# Nanobody substitutions at the surface of a Chromatiaceae ATPase

The target was an ATPase from Chromatiaceae, possibly a single domain of it: MSGDTDQGSTTRMIFCGENSLAEGLRLIGFETHPDPAPADLERILRGLIRERANAFVLVDDRLMQSRTPALRQVLDEGGRIVVMAIPPLAGPVRLTSWVADRLQALFGPSTLDTQERK

The starting nanobody, numbered sequentially along its chain: EVQLVESGGRLVRTGGSLRLSCAASGFTLDNYRVGWFRQAPGKEREVVAAIRWENGVLWHADSVKGRFTISRDNAKNTVYLQMNSLKPEDTAVYYCAATEKLGIEPEYFDYWGQGTQVTVSS

Predicted starting complex, target first:
Amino acid sequence: MSGDTDQGSTTRMIFCGENSLAEGLRLIGFETHPDPAPADLERILRGLIRERANAFVLVDDRLMQSRTPALRQVLDEGGRIVVMAIPPLAGPVRLTSWVADRLQALFGPSTLDTQERK
Amino acid sequence: EVQLVESGGRLVRTGGSLRLSCAASGFTLDNYRVGWFRQAPGKEREVVAAIRWENGVLWHADSVKGRFTISRDNAKNTVYLQMNSLKPEDTAVYYCAATEKLGIEPEYFDYWGQGTQVTVSS
């Protein structure tokens, strides 16, 4: 009914990918980690797991294919942390549109009120 | 009634500078992203720059980085576009638009101004 059972926490929006894409995502509320190594993604994911955070994490395709331990754990378990690869889209403007549509479909409008932090 | 009104478009020479203004009335911009868009004849409307009002985070399209700067004046509820080093390909109608939605392509913007013409002569 209210939908507040797991709404005590705000869904974090995190981007791990090319710097050229990061600027548009910061505009729409993402925490960005440009040009990351696989170890950087692992550190981020382990932190999210430890905090039991709700998160939507966009990663570039090379990071998705790295199959490091925390990434595998999150992908296998599902739930609070959703990790998705950046689609093969034309440029950063279209990426923000794709992200907006995916977040709406996955979480609904009420879980997107964290964009002000960035 | 929510309104966005652009002003400042005119004819300028290549290499010149121009500042556009967009005044918002009938609402506060607290939860909005405000964008400048442009549409040249025969082309689709494209985002040029945007600002997230509440925290001032800026974004500029690659085609205008280093030349155009979006900014805001909170007290006047106004967004600006400072355009320097203007080129003939910058000739377009420039629009101000605002949205609470996340996307920055034109279809995500709910409120639009009427546009102001910028013409850059050779």

All structures and binding effects described here were computed, and none was measured.

## The CDR3 contact patch and the edge of CDR2

The binder substitution Ile104Leu, in CDR3, was superior by the score to the starting design. Both side chains lay against target Leu27 and Thr96, and the backbone hydrogen bond to Thr96 persisted, but binder residues 104 and Glu105 lost contact with target Val93. These contacts did not explain the gain. The mutant became the reference, the design on which further substitutions were made and judged.

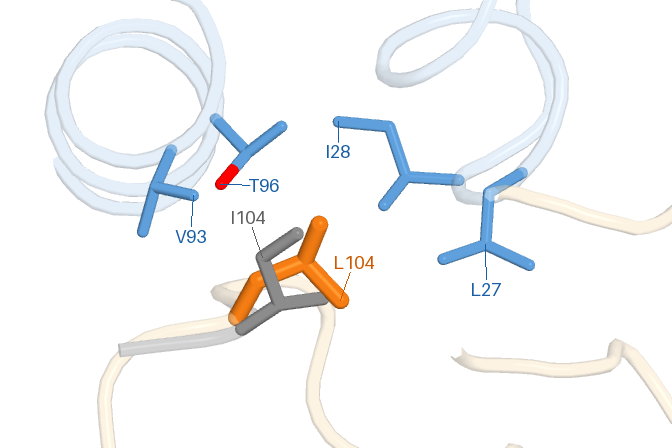
Ile104Leu beside target Leu27, Ile28, Val93 and Thr96, with the old side chain gray, the new one orange and target residues blue. Throughout, dashed lines are the polar contacts of just the one model drawn; the text follows the consensus of the predictions, so the two can differ.

Glu54Ser, in CDR2, scored about level with the reference and was not kept. The glutamate had only grazed target Glu116 and Lys118, and the serine made no lasting contact, so little appeared to be at stake in this background.

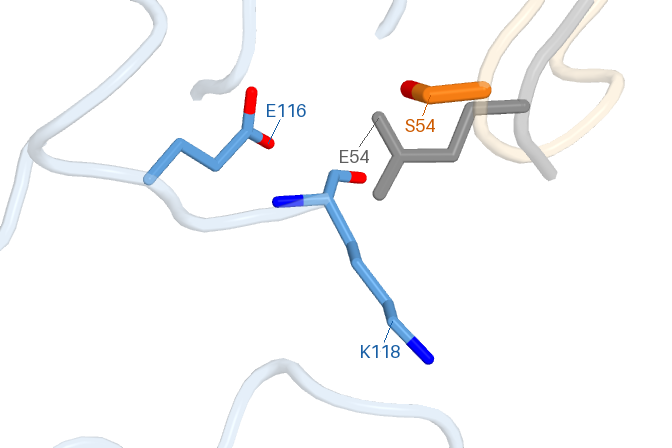
Glu54Ser with target Glu116 and Lys118.

The double mutant Gly103Lys and Tyr108Trp was inferior by the score. Binder Gly103 had sat at the margin of target Thr96, Ser97 and Ala100, while Tyr108 had rested on Ser97 and Ala100 and hydrogen-bonded to target Asp101. The mutant could not be placed reliably. Either larger side chain might have crowded this helix.

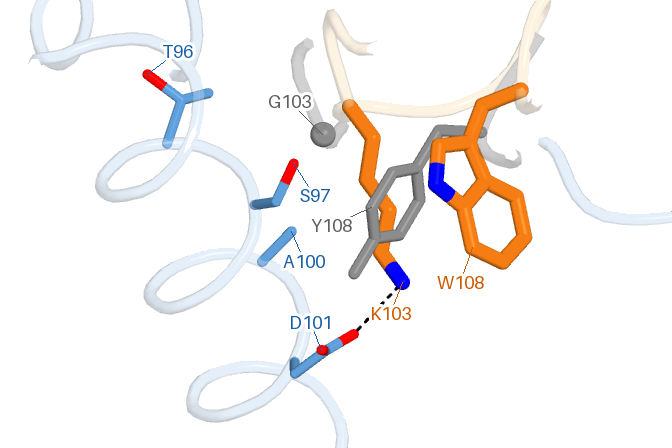
Gly103Lys and Tyr108Trp with target Thr96, Ser97, Ala100 and Asp101.

Tyr108Ile alone was also inferior, and its binding geometry was uncertain. Isoleucine lacks both the ring that had covered target Ser97 and Ala100 and a hydroxyl to offer Asp101, and either loss could have mattered.

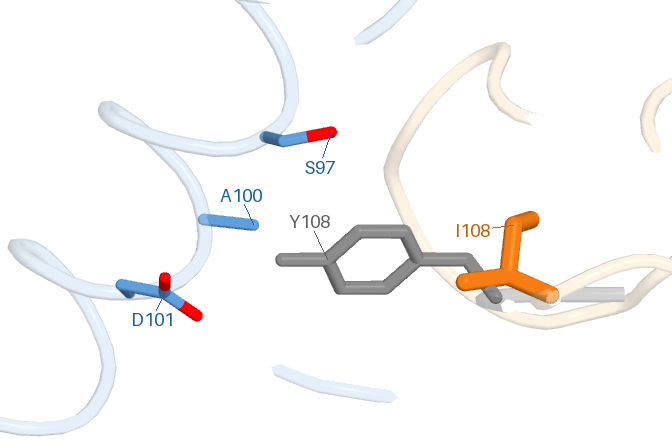
Tyr108Ile with target Ser97, Ala100 and Asp101.

With Leu104Phe, the score was inferior to that of the reference. The leucine had fitted against target Leu27 and Thr96, where a rigid aromatic ring may have been too bulky, although no dependable model of the complex showed this.

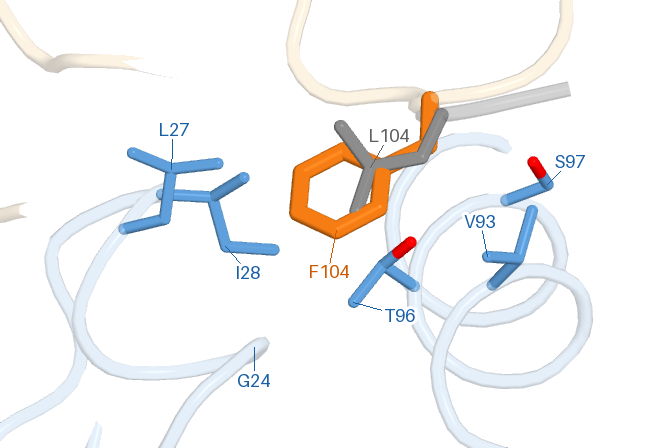
Leu104Phe among target Gly24, Leu27, Val93 and Thr96.

## Around target Leu27 and Ile28

Combining Val57Ala with Leu102Phe gave a mutant inferior by the score. In CDR2, Val57 had leaned on target Arg26, whereas alanine scarcely reached Arg26 or Leu27. In CDR3, Phe102 kept the leucine's contacts with target Ile28 and Leu112 and added Met13, Ala100 and Leu103. Binder Arg52, Trp59 and Glu105 also gained contacts. Wider contact thus did not ensure better predicted binding, and neither substitution could be blamed individually.

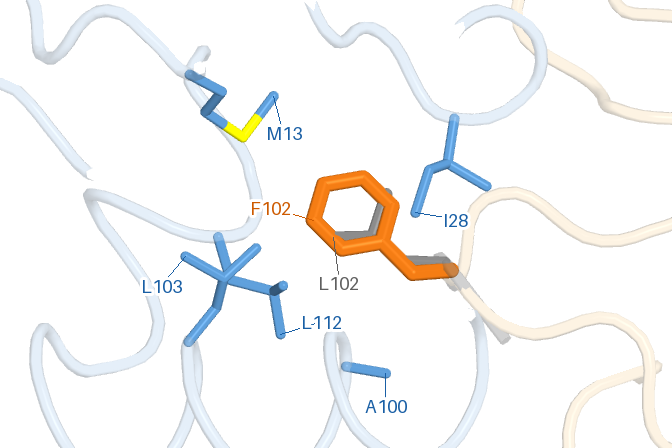
Leu102Phe with target Met13, Ile28, Ala100, Leu103 and Leu112.

Arg52His, in CDR2, was far inferior by the score. The arginine had lain against target Glu116, and the mutant yielded no trustworthy complex. Histidine, shorter and mostly uncharged, was probably a poor partner for that acidic residue.

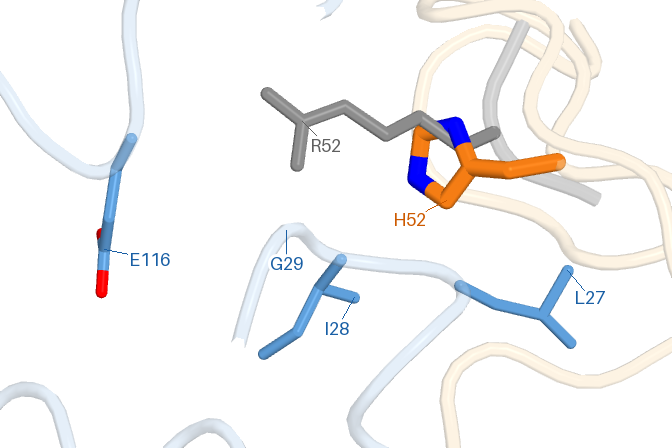
Arg52His with target Leu27, Ile28, Gly29 and Glu116.

The neighboring substitution Ile51Val left the score essentially unchanged and was not retained. Both residues merely brushed target Leu27, so the smaller side chain altered little at the interface.

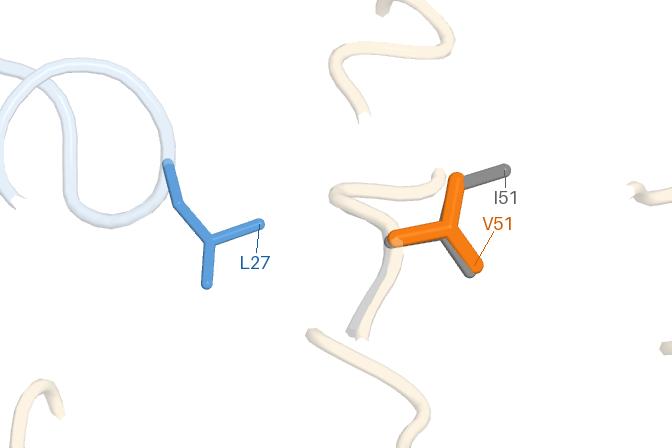
Ile51Val with target Leu27.

Arg52Ser proved far inferior to the reference and gave no reliable bound structure. A small, neutral serine was unlikely to replace the arginine's contact with target Glu116. Together with the histidine mutant, it suggested that this position needed length, positive charge or both.

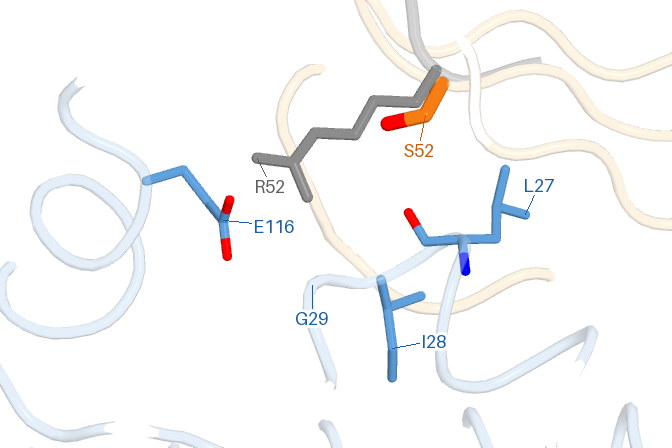
Arg52Ser superimposed on the reference pose, with target Leu27, Ile28, Gly29 and Glu116.

In CDR1, Arg33Ile was superior by the score. The arginine had hydrogen-bonded to the backbone of target Leu27 and touched Ile28, whereas the isoleucine settled against target Leu27 and Leu112. A branched hydrocarbon plausibly suited these leucines well enough to outweigh the lost bond. The mutant became the reference, carrying Ile33 and Leu104.

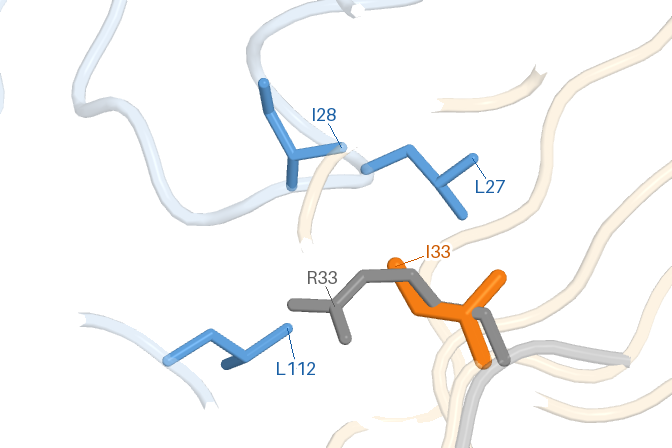
Arg33Ile with target Leu27, Ile28 and Leu112.

The pair Ala50Trp and Gly103Thr was far inferior by the score. Binder Ala50 had sat directly against target Leu27, and Gly103 had skimmed target Thr96, Ser97 and Ala100. No convincing complex emerged. Both sites may have lacked room for added bulk, and glycine may also have permitted a particular CDR3 conformation, but the effects were not separated.

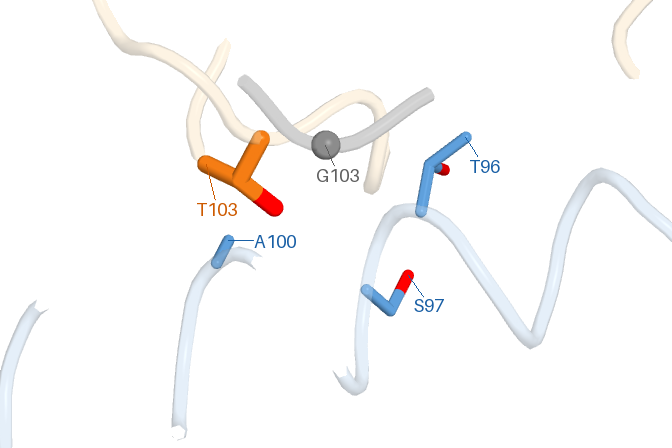
Gly103Thr superimposed on the reference pose, with target Thr96, Ser97 and Ala100.

## The CDR2 rim and the CDR3 loop

Leu58Thr was about equal to the reference by the score and was set aside. Neither residue at this CDR2 position engaged the target consistently. Binder Arg52 gained a hydrogen bond to the backbone of target Leu27, without evident benefit.

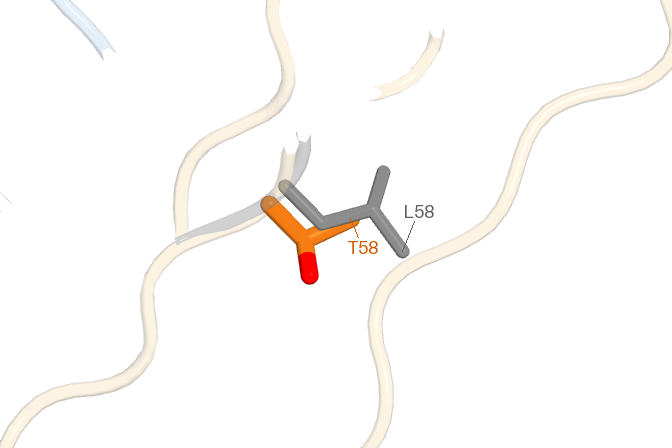
Leu58Thr, with no target residue near enough to be drawn.

Glu54Ser, now made in the reference containing Ile33, was far inferior by the score. The glutamate had held no stable target contact, and the mutant could not be positioned with confidence, so contacts offered no explanation. The earlier neutral result had not transferred to this background.

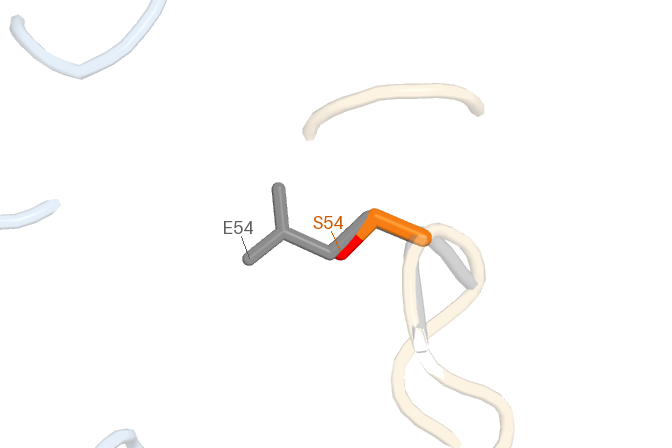
Glu54Ser superimposed on the reference pose, with no target residue within drawing range.

Leu104Phe, repeated in the same reference, was again inferior. The ring preserved the leucine's contacts with target Leu27 and Thr96 and also reached Gly24 and Val93, while the backbone hydrogen bond to Thr96 remained. Binder Arg52 gained a hydrogen bond to the Leu27 backbone, but binder Trp59 lost its contact with Leu27. The larger residue may have made room for itself at a neighbor's expense.

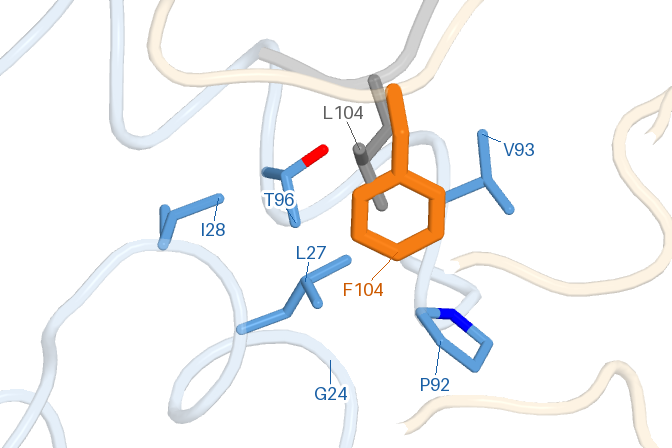
Leu104Phe with target Gly24, Leu27, Pro92, Val93 and Thr96.

Glu54Ser together with Glu100Val was superior by the score. In CDR3, Glu100 had hardly reached target Leu112, but Val100 lay against Thr111 and formed a backbone-to-backbone hydrogen bond with Leu112. In CDR2, Ser54 hydrogen-bonded to target Glu116, which the glutamate had not engaged. Binder Arg52 also gained contact with Glu116 and a hydrogen bond to the backbone of target Leu27.

Because Glu54Ser alone had been far inferior in this reference, Val100 made the difference when Ser54 was present, perhaps by steadying the binder against the target segment around Leu112. Valine was not tested without the serine. Both substitutions passed into the new reference.

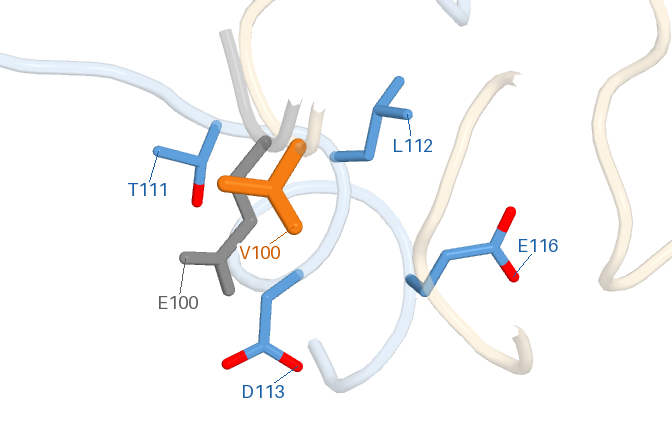
Glu100Val with target Thr111, Leu112, Asp113 and Glu116.

## Polar contacts with target Glu116, Asp101 and Ser97

The mutant bearing Ser54Asp and Tyr108Phe was far inferior by the score. Asp54 lost the serine's hydrogen bond to target Glu116, possibly through charge repulsion. Phe108 still covered target Ser97 and Ala100 but had no hydroxyl for Asp101. The binder shifted, its Ile33 leaving target Leu112 and its Arg52 losing both packing and a salt bridge with Glu116. Either substitution, or both, could have been responsible.

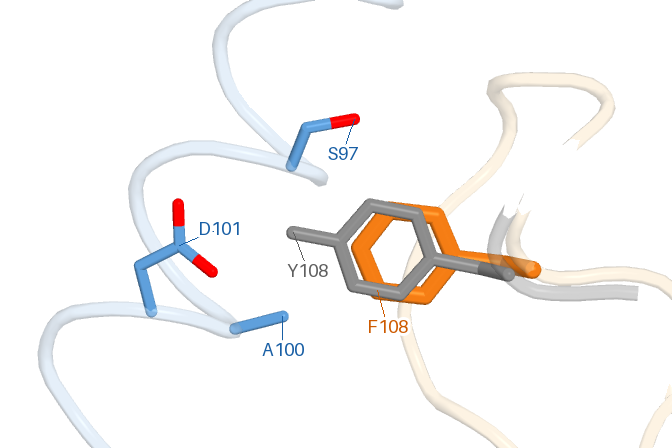
Tyr108Phe with target Ser97, Ala100 and Asp101.

Glu105Lys, a charge reversal in CDR3, was far inferior to the reference. The glutamate had rested against target Arg94 and Ser97 and hydrogen-bonded to the serine. Lysine would probably have been repelled by Arg94, although the mutant's placement was too uncertain to confirm this.

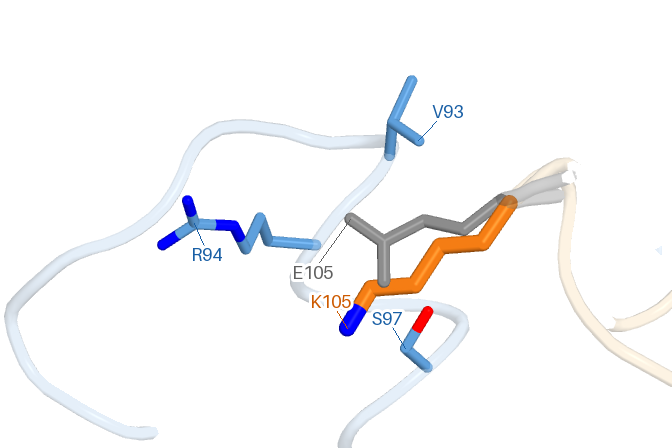
Glu105Lys superimposed on the reference pose, with target Val93, Arg94 and Ser97.

## The interface as a whole

The best design combined Arg33Ile, Glu54Ser, Glu100Val and Ile104Leu. It was far superior to the start by the score, and its interface was predicted with moderate confidence.

Its sequence was: EVQLVESGGRLVRTGGSLRLSCAASGFTLDNYIVGWFRQAPGKEREVVAAIRWSNGVLWHADSVKGRFTISRDNAKNTVYLQMNSLKPEDTAVYYCAATVKLGLEPEYFDYWGQGTQVTVSS

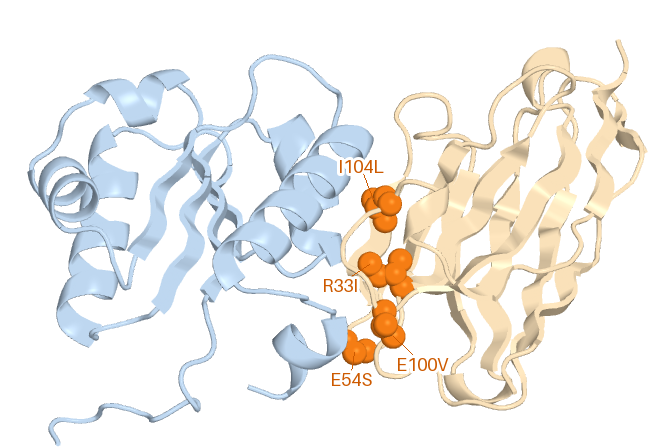
The whole final complex, with the target pale blue, the binder pale orange and side chains that differ from the start as orange spheres.

The predictions favored aliphatic binder residues around target Leu27, Ile28 and Leu112: isoleucine at 33, leucine at 102 and 104, and valine at 100, accompanied by serine at 54. Binder Val57 covered target Arg26 and Leu27. Binder Trp59 and Val47 met target Val93, and binder Lys65 formed a salt bridge with target Glu23, but these positions were never varied.

Around this nonpolar center, the models favored polar partners, with binder Arg52 and Ser54 facing target Glu116, Glu105 facing target Arg94 and Ser97, and Tyr108 facing target Asp101. They disfavored shorter residues at binder position 52, phenylalanine at 104, lysine at 105, replacement of Tyr108, and Ser54 alongside Ile33 without Val100. On the weaker evidence of double mutants, they also argued against added bulk at 50, 102 or 103, alanine at 57 and aspartate at 54.